# Fitting a nanobody to a response regulator receiver protein

The nanobody in this study covers a patch of helix, strand and loop on a response regulator receiver protein from Geodermatophilaceae. One side of the patch is a helix with a mixture of nonpolar, polar and acidic side chains. Beside it lie loops that offer backbone groups and a lysine.

Target sequence: MITVLVADDHAFVRDSLVELFTASGDLTVVAECEDGGQVLDAARRTRPDVVLLDLAMPRVTGLQAARELLADRPESRVVVLTGSLTPALVREAREIGVVGYLLKGEDPGALPGHVRTVAAGGTAWSDAAASATAGDGRRGS

Starting nanobody: QLQLVESGGGLVQAGGSMRLSCAASRNISWFVVGWHRQAPGKQRELVAKILLVATDYADSVKGRFTISRDNTKNTVYLQMNSLKVEDTAVYYCAAEDFEEGREYWGQGTQVTVSS

A model of the two together, with the target as the first chain:
Amino acid sequence: MITVLVADDHAFVRDSLVELFTASGDLTVVAECEDGGQVLDAARRTRPDVVLLDLAMPRVTGLQAARELLADRPESRVVVLTGSLTPALVREAREIGVVGYLLKGEDPGALPGHVRTVAAGGTAWSDAAASATAGDGRRGS
Amino acid sequence: QLQLVESGGGLVQAGGSMRLSCAASRNISWFVVGWHRQAPGKQRELVAKILLVATDYADSVKGRFTISRDNTKNTVYLQMNSLKVEDTAVYYCAAEDFEEGREYWGQGTQVTVSS
Repeated sequence: MITVLVADDHAFVRDSLVELFTASGDLTVVAECEDGGQVLDAARRTRPDVVLLDLAMPRVTGLQAARELLADRPESRVVVLTGSLTPALVREAREIGVVGYLLKGEDPGALPGHVRTVAAGGTAWSDAAASATAGDGRRGS
Repeated sequence: QLQLVESGGGLVQAGGSMRLSCAASRNISWFVVGWHRQAPGKQRELVAKILLVATDYADSVKGRFTISRDNTKNTVYLQMNSLKVEDTAVYYCAAEDFEEGREYWGQGTQVTVSS
């Protein structure tokens, strides 16, 4: 069983993702967070294989939660699932060490496969996110 | 911009069945789509909602109504069985983009259940 932490401030989205992953048969959601501020403690407690974060959460954003989590537990496999796409957001996610950036607006049926890939050590970047930084030569930090 | 068009309403006898359709002008896979109804003199109430594979229903319709979707047609359905006179209302399709917080509403379709 691949274990997943899901953070999203919308309860019905969390319920929907739990049902989607449960239906796959090899994925189980071991923690649900409604704000980024809950993510570190939940990840420490449950040690999920994959951490799936929405960006737009009310108190602590997904990127801030990712930064805090990866500072504490650098081995964490963090994937963003968001409706927001800008080169700046994708660049920040990469700098933090996020290993995937997926869009709410693309086929939700592909999400279990992306989670499996990340749990196996791979990455999951939507084509749009990969393209958003392709022509941007990064210098320094 | 999202346009929603309801169809399928009309007159039906109590105990009968009816299916409402809500056709969207573009992909709604990541929208929370719901059916709401407003009976004369009552407040509008949520009847059913769907996101991805998850559904939720008002207690008054559980076991009788089923919400479903066909993403290839950008359409959400409400199958209404075992209809009662108290189900008489104007039924509205609504879609919410929870990332931007925008709500989109159809014009409504009348459902009348006669005894």

Structures and outcomes alike are computed: a prediction, not an assay, decides each verdict. Residues are numbered sequentially along each chain, without an antibody numbering scheme.

The target's helical side runs from Phe12 to Ala23, with His10 just before it. The neighbouring surface includes Leu81, the Lys104–Glu106 loop, Pro108 and Leu111. The nanobody meets these with its three binding loops, CDR1, CDR2 and CDR3. Each candidate is made from, and compared with, the best design so far, called the reference. All substitutions are in the binder.

## K49L and D56L

Is the pairing of K49L and D56L in CDR2 predicted to be harmful or helpful?

Result: Harmful, apparently. Binder Lys49 rests against target Phe12, while binder Asp56 has no consistent contact. With two leucines in place of these charged residues, the nanobody cannot be placed reliably on the target. Lysine may suit the aromatic ring better than the shorter, branched leucine, but the loss cannot be assigned to either substitution. The starting design remains the reference.

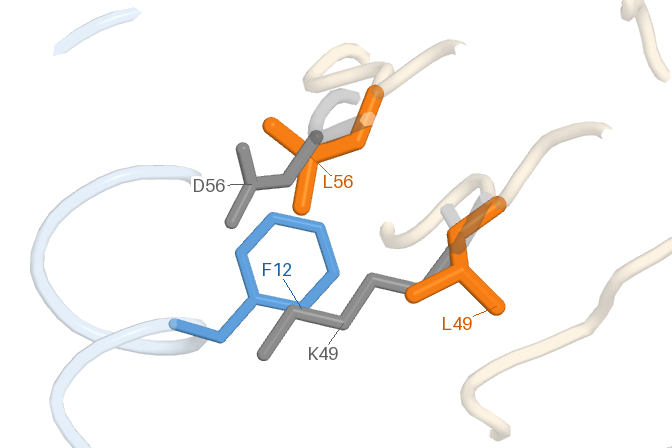
K49L and D56L with target Phe12, showing old side chains in gray, new ones in orange and the target in blue. Here and below, any dashes link polar atoms that lie close in one sampled model; the discussion ignores those that don't recur across predictions.

## R102E

Is predicted binding worse or better with R102E in CDR3?

Result: Neither; it is essentially unchanged. Neither arginine nor glutamate at binder position 102 keeps up a contact with the target, which probably explains why the charge can be reversed. Elsewhere, binder Ala54 gains a contact with target Glu19, to no evident benefit. The substitution is not kept.

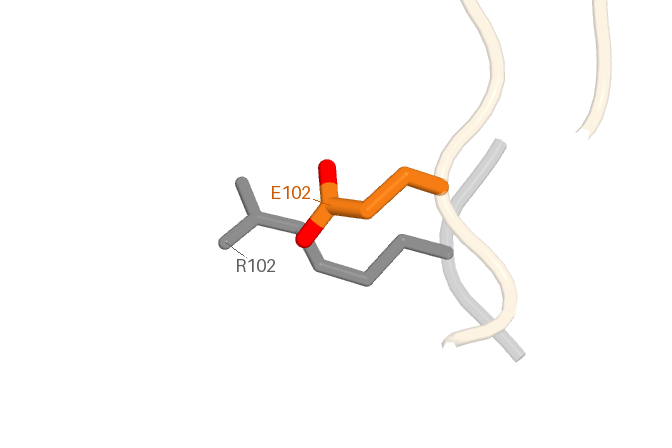
R102E, with no target residue near enough to draw.

## W30L

What binding outcome is expected from W30L in CDR1, relative to the reference?

Result: Likely much impaired. Binder Trp30 lies against target Leu81, Lys104, Gly105, Pro108 and Leu111, and forms a hydrogen bond to the Glu106 backbone. With leucine, no dependable bound arrangement emerges. Leucine is nonpolar but lacks the broad ring system and side-chain hydrogen bond donor of tryptophan, so hydrophobicity alone seems insufficient here. Trp30 stays.

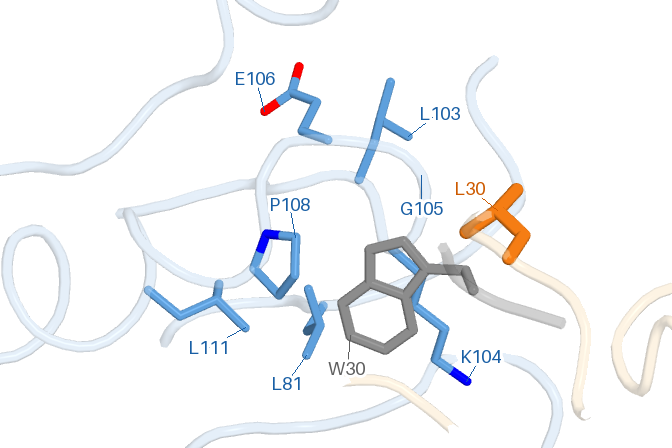
W30L among target Leu81, Lys104, Gly105, Glu106, Pro108 and Leu111.

## E99R

Does E99R in CDR3 improve complementarity at the interface?

Result: No, predicted binding is about the same. Binder Glu99 touches target Gly83 and forms a salt bridge with Lys104, but it also sits near the negative charge of target Asp54. Arginine keeps the Gly83 contact and bonds to the Lys104 backbone instead. Relief from repulsion and the new hydrogen bond may offset the lost salt bridge. The reference keeps Glu99.

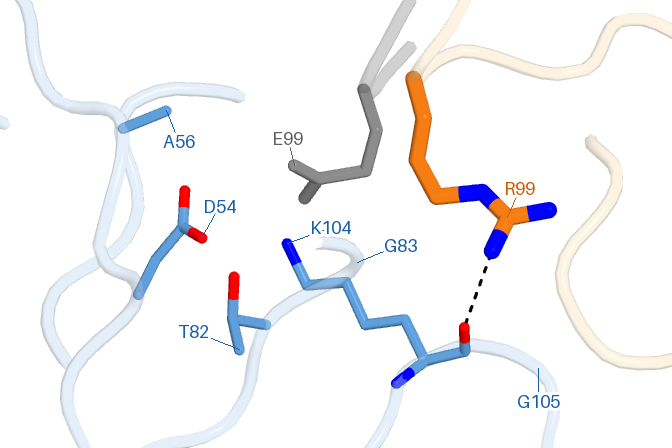
E99R near target Asp54, Thr82, Gly83 and Lys104.

## A54H and F98Y

Are A54H in CDR2 and F98Y in CDR3 together predicted to harm or help?

Result: They help, apparently by a large margin. Binder Ala54 touches only target Phe12 and Ser16. Histidine keeps both, extends to Asp15 and Glu19, and forms a hydrogen bond with Glu19. Binder Tyr98 meets the same target residues as the phenylalanine it replaces: His10, Val13 and Lys104. Binder Glu99 loses its contact with target Gly83.

A polar ring reaching the acidic part of the helix is a plausible source of the gain, although this candidate cannot separate the two substitutions. Both enter the reference.

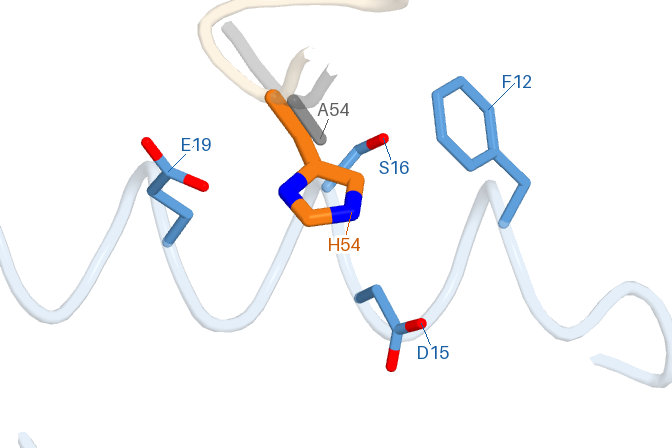
A54H beside target Phe12, Asp15, Ser16 and Glu19.

## L52F

Is modelled binding worse or better with L52F in CDR2?

Result: Better. In the current reference, binder Leu52 touches target Ser16, Leu17 and Pro108. Phenylalanine holds these contacts and adds Leu20, so the larger ring probably fills this mostly nonpolar space more completely. The gain comes even though binder Leu51 loses its backbone hydrogen bond to target Ser16 and binder Val53 loses touch with Leu20. Phe52 is carried forward.

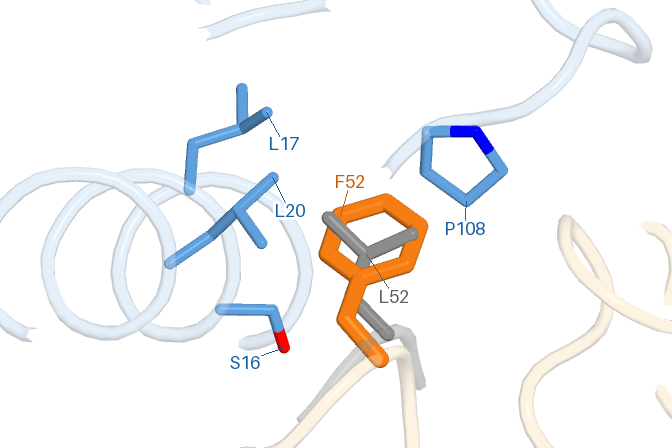
L52F with target Ser16, Leu17, Leu20 and Pro108.

## W30Y and L51G

How is a candidate with W30Y and L51G expected to bind, compared with the reference?

Result: Likely far more weakly. Tyrosine shrinks the ring that binder Trp30 sets against the target's Lys104–Glu106 loop. Glycine removes the side chain with which binder Leu51 covers target Phe12, Val13 and Ser16, and it makes the backbone more flexible. The modelled complex is too uncertain to show new contacts, and either change could be responsible. Neither is kept.

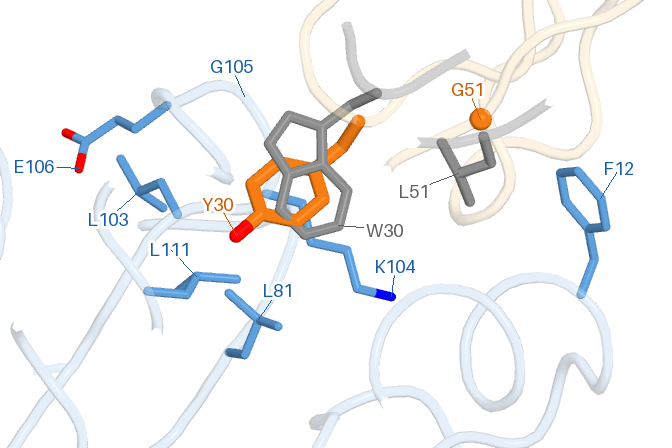
W30Y and L51G with target Phe12, Leu81, Lys104, Glu106 and Leu111.

## L51W

Does L51W give a more complementary interface?

Result: No, predicted binding worsens sharply. Binder Leu51 fits against Phe12, Val13 and Ser16 on the target helix, whereas the tryptophan candidate finds no convincing position on the target. The double ring may be too bulky for a site that leucine already fills. The reference keeps Leu51.

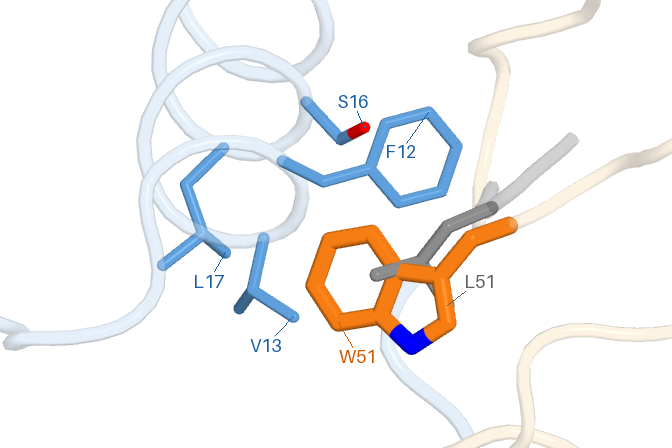
L51W beside target Phe12, Val13, Ser16 and Leu17.

## W30Y and H54A

Is W30Y combined with H54A harmful or helpful in the prediction?

Result: Very harmful, apparently. Binder Tyr30 retains the target partners of tryptophan, including the hydrogen bond to the Glu106 backbone. Binder Ala54, however, gives up target Asp15 and Glu19, along with the hydrogen bond to the latter. Binder Phe52 also loses target Leu20, while Leu51 regains its backbone bond to Ser16.

A weaker hold on the helix may contribute, but similar contacts do not prove that tyrosine is harmless. The reference stands.

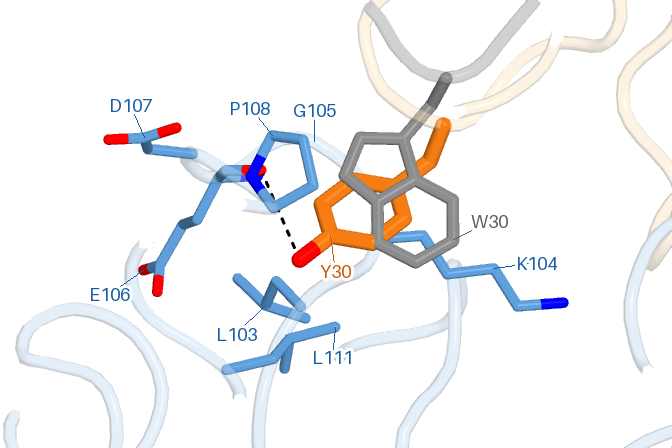
W30Y with target Lys104, Gly105, Glu106, Pro108 and Leu111.

## F31L

Is binding expected to be worse or better with F31L in CDR1?

Result: Better. Neither phenylalanine nor leucine at binder position 31 makes a lasting contact with the target, so the contacts do not explain the gain. An effect on the shape of the loop carrying Trp30 is possible but unproven. Leu31 joins the reference.

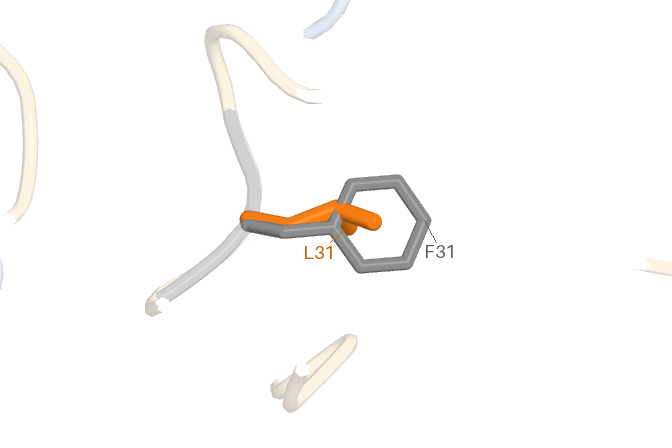
F31L, with no target residue close enough to appear.

## D56Y

What is the expected effect of D56Y on binding, relative to the reference?

Result: Binding is likely comparable. Binder Asp56 only grazes target Phe12, and tyrosine does the same. The position seems too peripheral for the added ring to pair usefully with that of the target. Asp56 is retained.

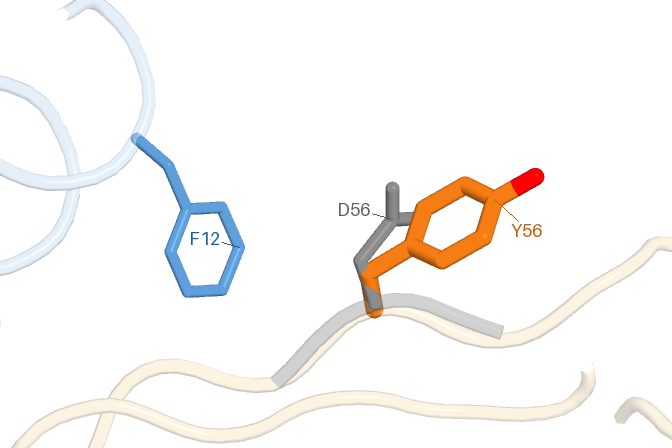
D56Y near target Phe12.

## W30Y

Does W30Y on its own improve the fit to the target?

Result: No, computed binding is much worse. Binder Tyr30 touches target Lys104, Gly105, Glu106 and Pro108, but it loses Leu81, Leu111 and the hydrogen bond to the Glu106 backbone. Binder Phe52 again loses target Leu20.

This candidate isolates W30Y, which could therefore account for much of the loss in both earlier pairs containing it. Tyrosine fares badly even when it keeps its contacts, as it does alongside H54A, suggesting that the full size and shape of tryptophan matter. Trp30 stays.

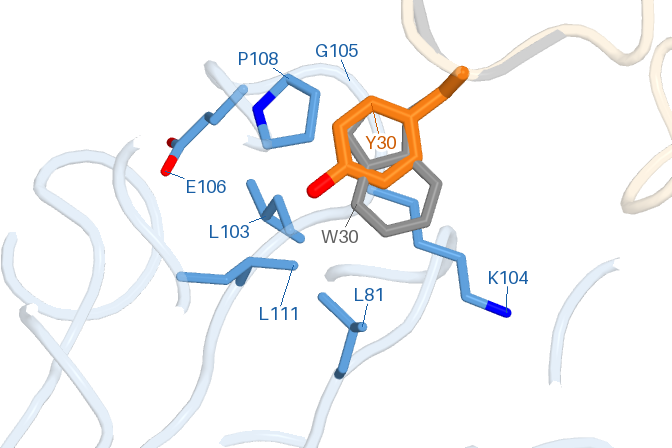
W30Y among target Leu81, Lys104, Gly105, Glu106, Pro108 and Leu111.

## H54A and E99R

Is the predicted effect of H54A with E99R harmful or helpful?

Result: Strongly harmful, apparently. Binder Ala54 still touches target Phe12, Ser16 and Glu19, but it lacks the Asp15 contact and the Glu19 hydrogen bond. Binder Arg99 forfeits the salt bridge and merely brushes target Thr82, Gly83, Ser84 and Lys104.

Because E99R alone is neutral in the starting design, suspicion falls on the loss of histidine. Arginine sits differently here, however, and may share the blame. Neither substitution is adopted.

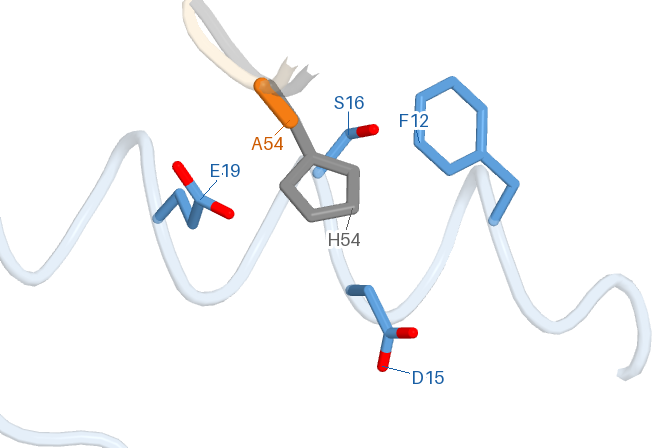
H54A with target Phe12, Asp15, Ser16 and Glu19.

## H54A and Y98F

Is predicted binding worse or better when H54A and Y98F restore both starting residues?

Result: Worse. Binder Ala54 again lacks the contact with target Asp15 and the hydrogen bond to Glu19. Binder Phe98 keeps target His10 and Val13 but loses Lys104. The reversal supports the value of His54 and Tyr98 as a pair, without dividing the credit. Both remain in the reference.

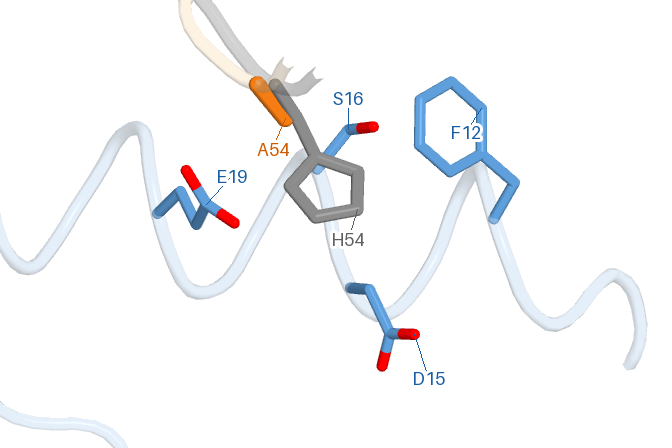
H54A beside target Phe12, Asp15, Ser16 and Glu19.

## V32A and V53I

Relative to the reference, what binding is expected with V32A in CDR1 and V53I in CDR2?

Result: Likely improved. Binder Ala32, though smaller than valine, still touches target Phe12. Binder Ile53 keeps the contact with target Glu19 and also reaches Leu20, plausibly through its extra carbon. In CDR3, Glu99 gains a hydrogen bond to the backbone of target Gly83, while Tyr98 loses touch with target Lys104.

Added nonpolar packing may explain the gain, but neither substitution is tested alone. Both are carried forward.

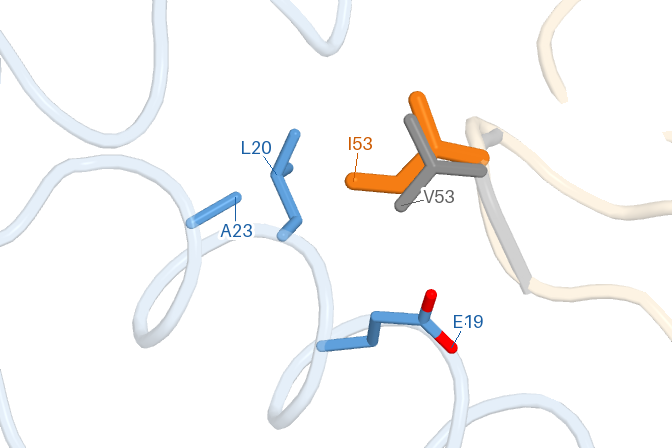
V53I with target Glu19, Leu20 and Ala23.

## W30K and F52W

Do W30K and F52W improve complementarity with the target?

Result: No, predicted binding falls steeply. Binder Lys30 touches only target Gly105, abandoning the nonpolar partners of tryptophan and its hydrogen bond. Binder Trp52 keeps target Ser16, Leu17 and Pro108 but trades Leu20 for Lys104. Binder Ser29 and Glu99 also lose their packing against target Pro108 and Lys104, respectively.

A flexible, charged chain is probably a poor replacement for the flat ring at position 30, and the separate effect of Trp52 is unknown. The reference is unchanged.

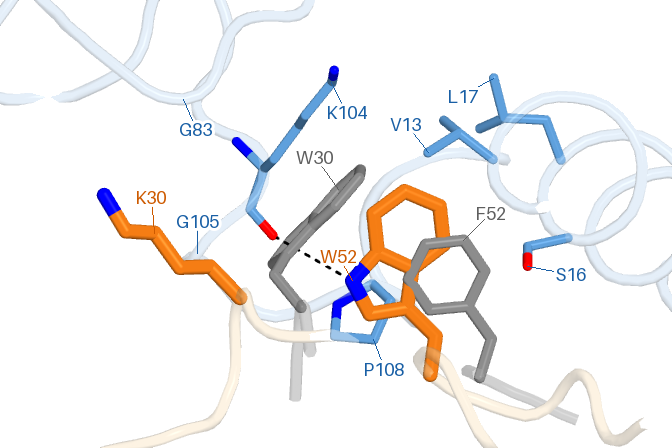
W30K and F52W with target Ser16, Leu17, Lys104, Gly105 and Pro108.

## F52D

Is F52D expected to be harmful or helpful?

Result: Harmful, apparently. Binder Asp52 retains only target Pro108, losing Ser16, Leu17 and Leu20. Nearby, binder Ile53 no longer packs against target Leu20, nor His54 against Glu19, although the backbone bond from Leu51 to target Ser16 returns. A short, charged side chain probably fills this leucine-lined space poorly and is costly to remove from water. Phe52 stays.

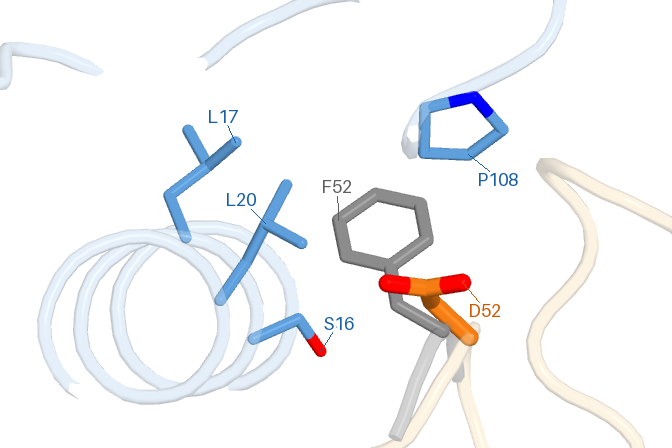
F52D beside target Ser16, Leu17, Leu20 and Pro108.

## F52I and H54A

Is computed binding worse or better with F52I and H54A?

Result: Much worse. Binder Ile52 keeps target Ser16, Leu20 and Pro108 but misses Leu17. Binder Ala54 loses target Asp15 and the hydrogen bond to Glu19. Two hydrogen bonds appear, from binder Trp30 to the target Lys104 backbone and from the binder Leu51 backbone to target Ser16, yet they do not compensate. Both smaller side chains may loosen the hold on the helix, and neither is kept.

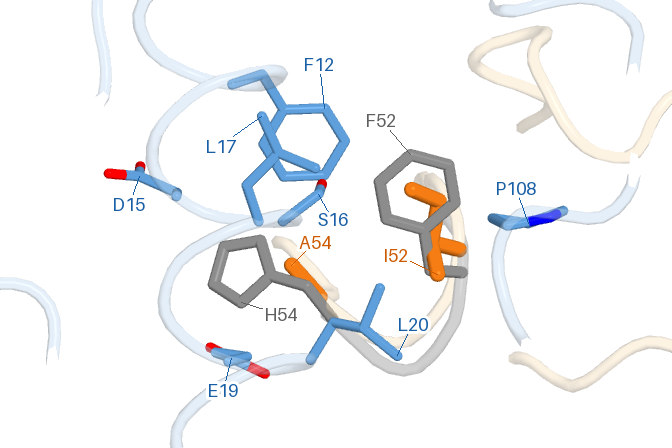
F52I and H54A with target Phe12, Asp15, Ser16, Leu17, Glu19, Leu20 and Pro108.

## What this target wants from a binder

The best design overall is the candidate that introduces V32A and V53I. It carries F31L, V32A, L52F, V53I, A54H and F98Y. Its interface is confidently modelled, and its predicted binding is far better than that of the starting nanobody.

Final nanobody: QLQLVESGGGLVQAGGSMRLSCAASRNISWLAVGWHRQAPGKQRELVAKILFIHTDYADSVKGRFTISRDNTKNTVYLQMNSLKVEDTAVYYCAAEDYEEGREYWGQGTQVTVSS

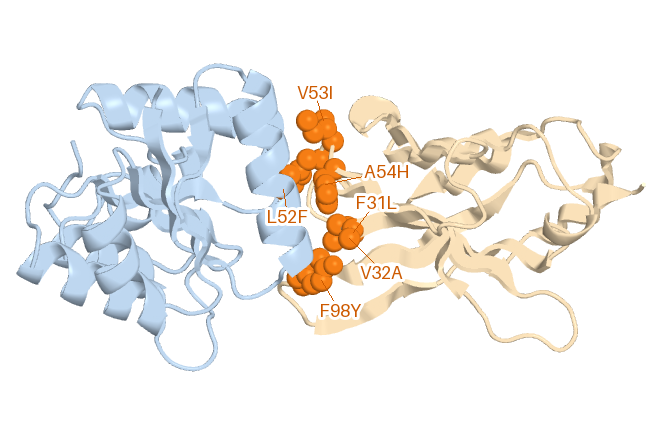
The whole final complex, with the target in pale blue, the binder in pale orange and side chains that differ from the start as orange spheres.

The predictions favor tryptophan at binder position 30, where it spans target Leu81, Pro108 and Leu111 and bonds to the Glu106 backbone. Along the target helix, they favor a closely fitted CDR2: a medium-sized leucine at 51, a nonpolar phenylalanine ring at 52, an aliphatic isoleucine at 53 and a histidine at 54 that can bond to target Glu19. The support for Ile53 and His54 comes from paired substitutions, as does that for binder Ala32 against target Phe12 and binder Tyr98 against target His10 and Val13. Leucine is preferred to phenylalanine at 31, for reasons the contacts do not reveal.

The predictions argue against leucine or tyrosine at binder position 30, tryptophan at 51 and aspartate at 52. Pairs that introduce Lys30 or Gly51, return His54 to alanine, or put leucines at both 49 and 56 also lose ground. Reversing the charge at 99 or 102, or adding a ring at 56, makes little difference alone. Overall, the predictions favor a binder that keeps its tryptophan against the target's loop and matches the helix with well-sized nonpolar side chains and a polar partner for its acidic edge.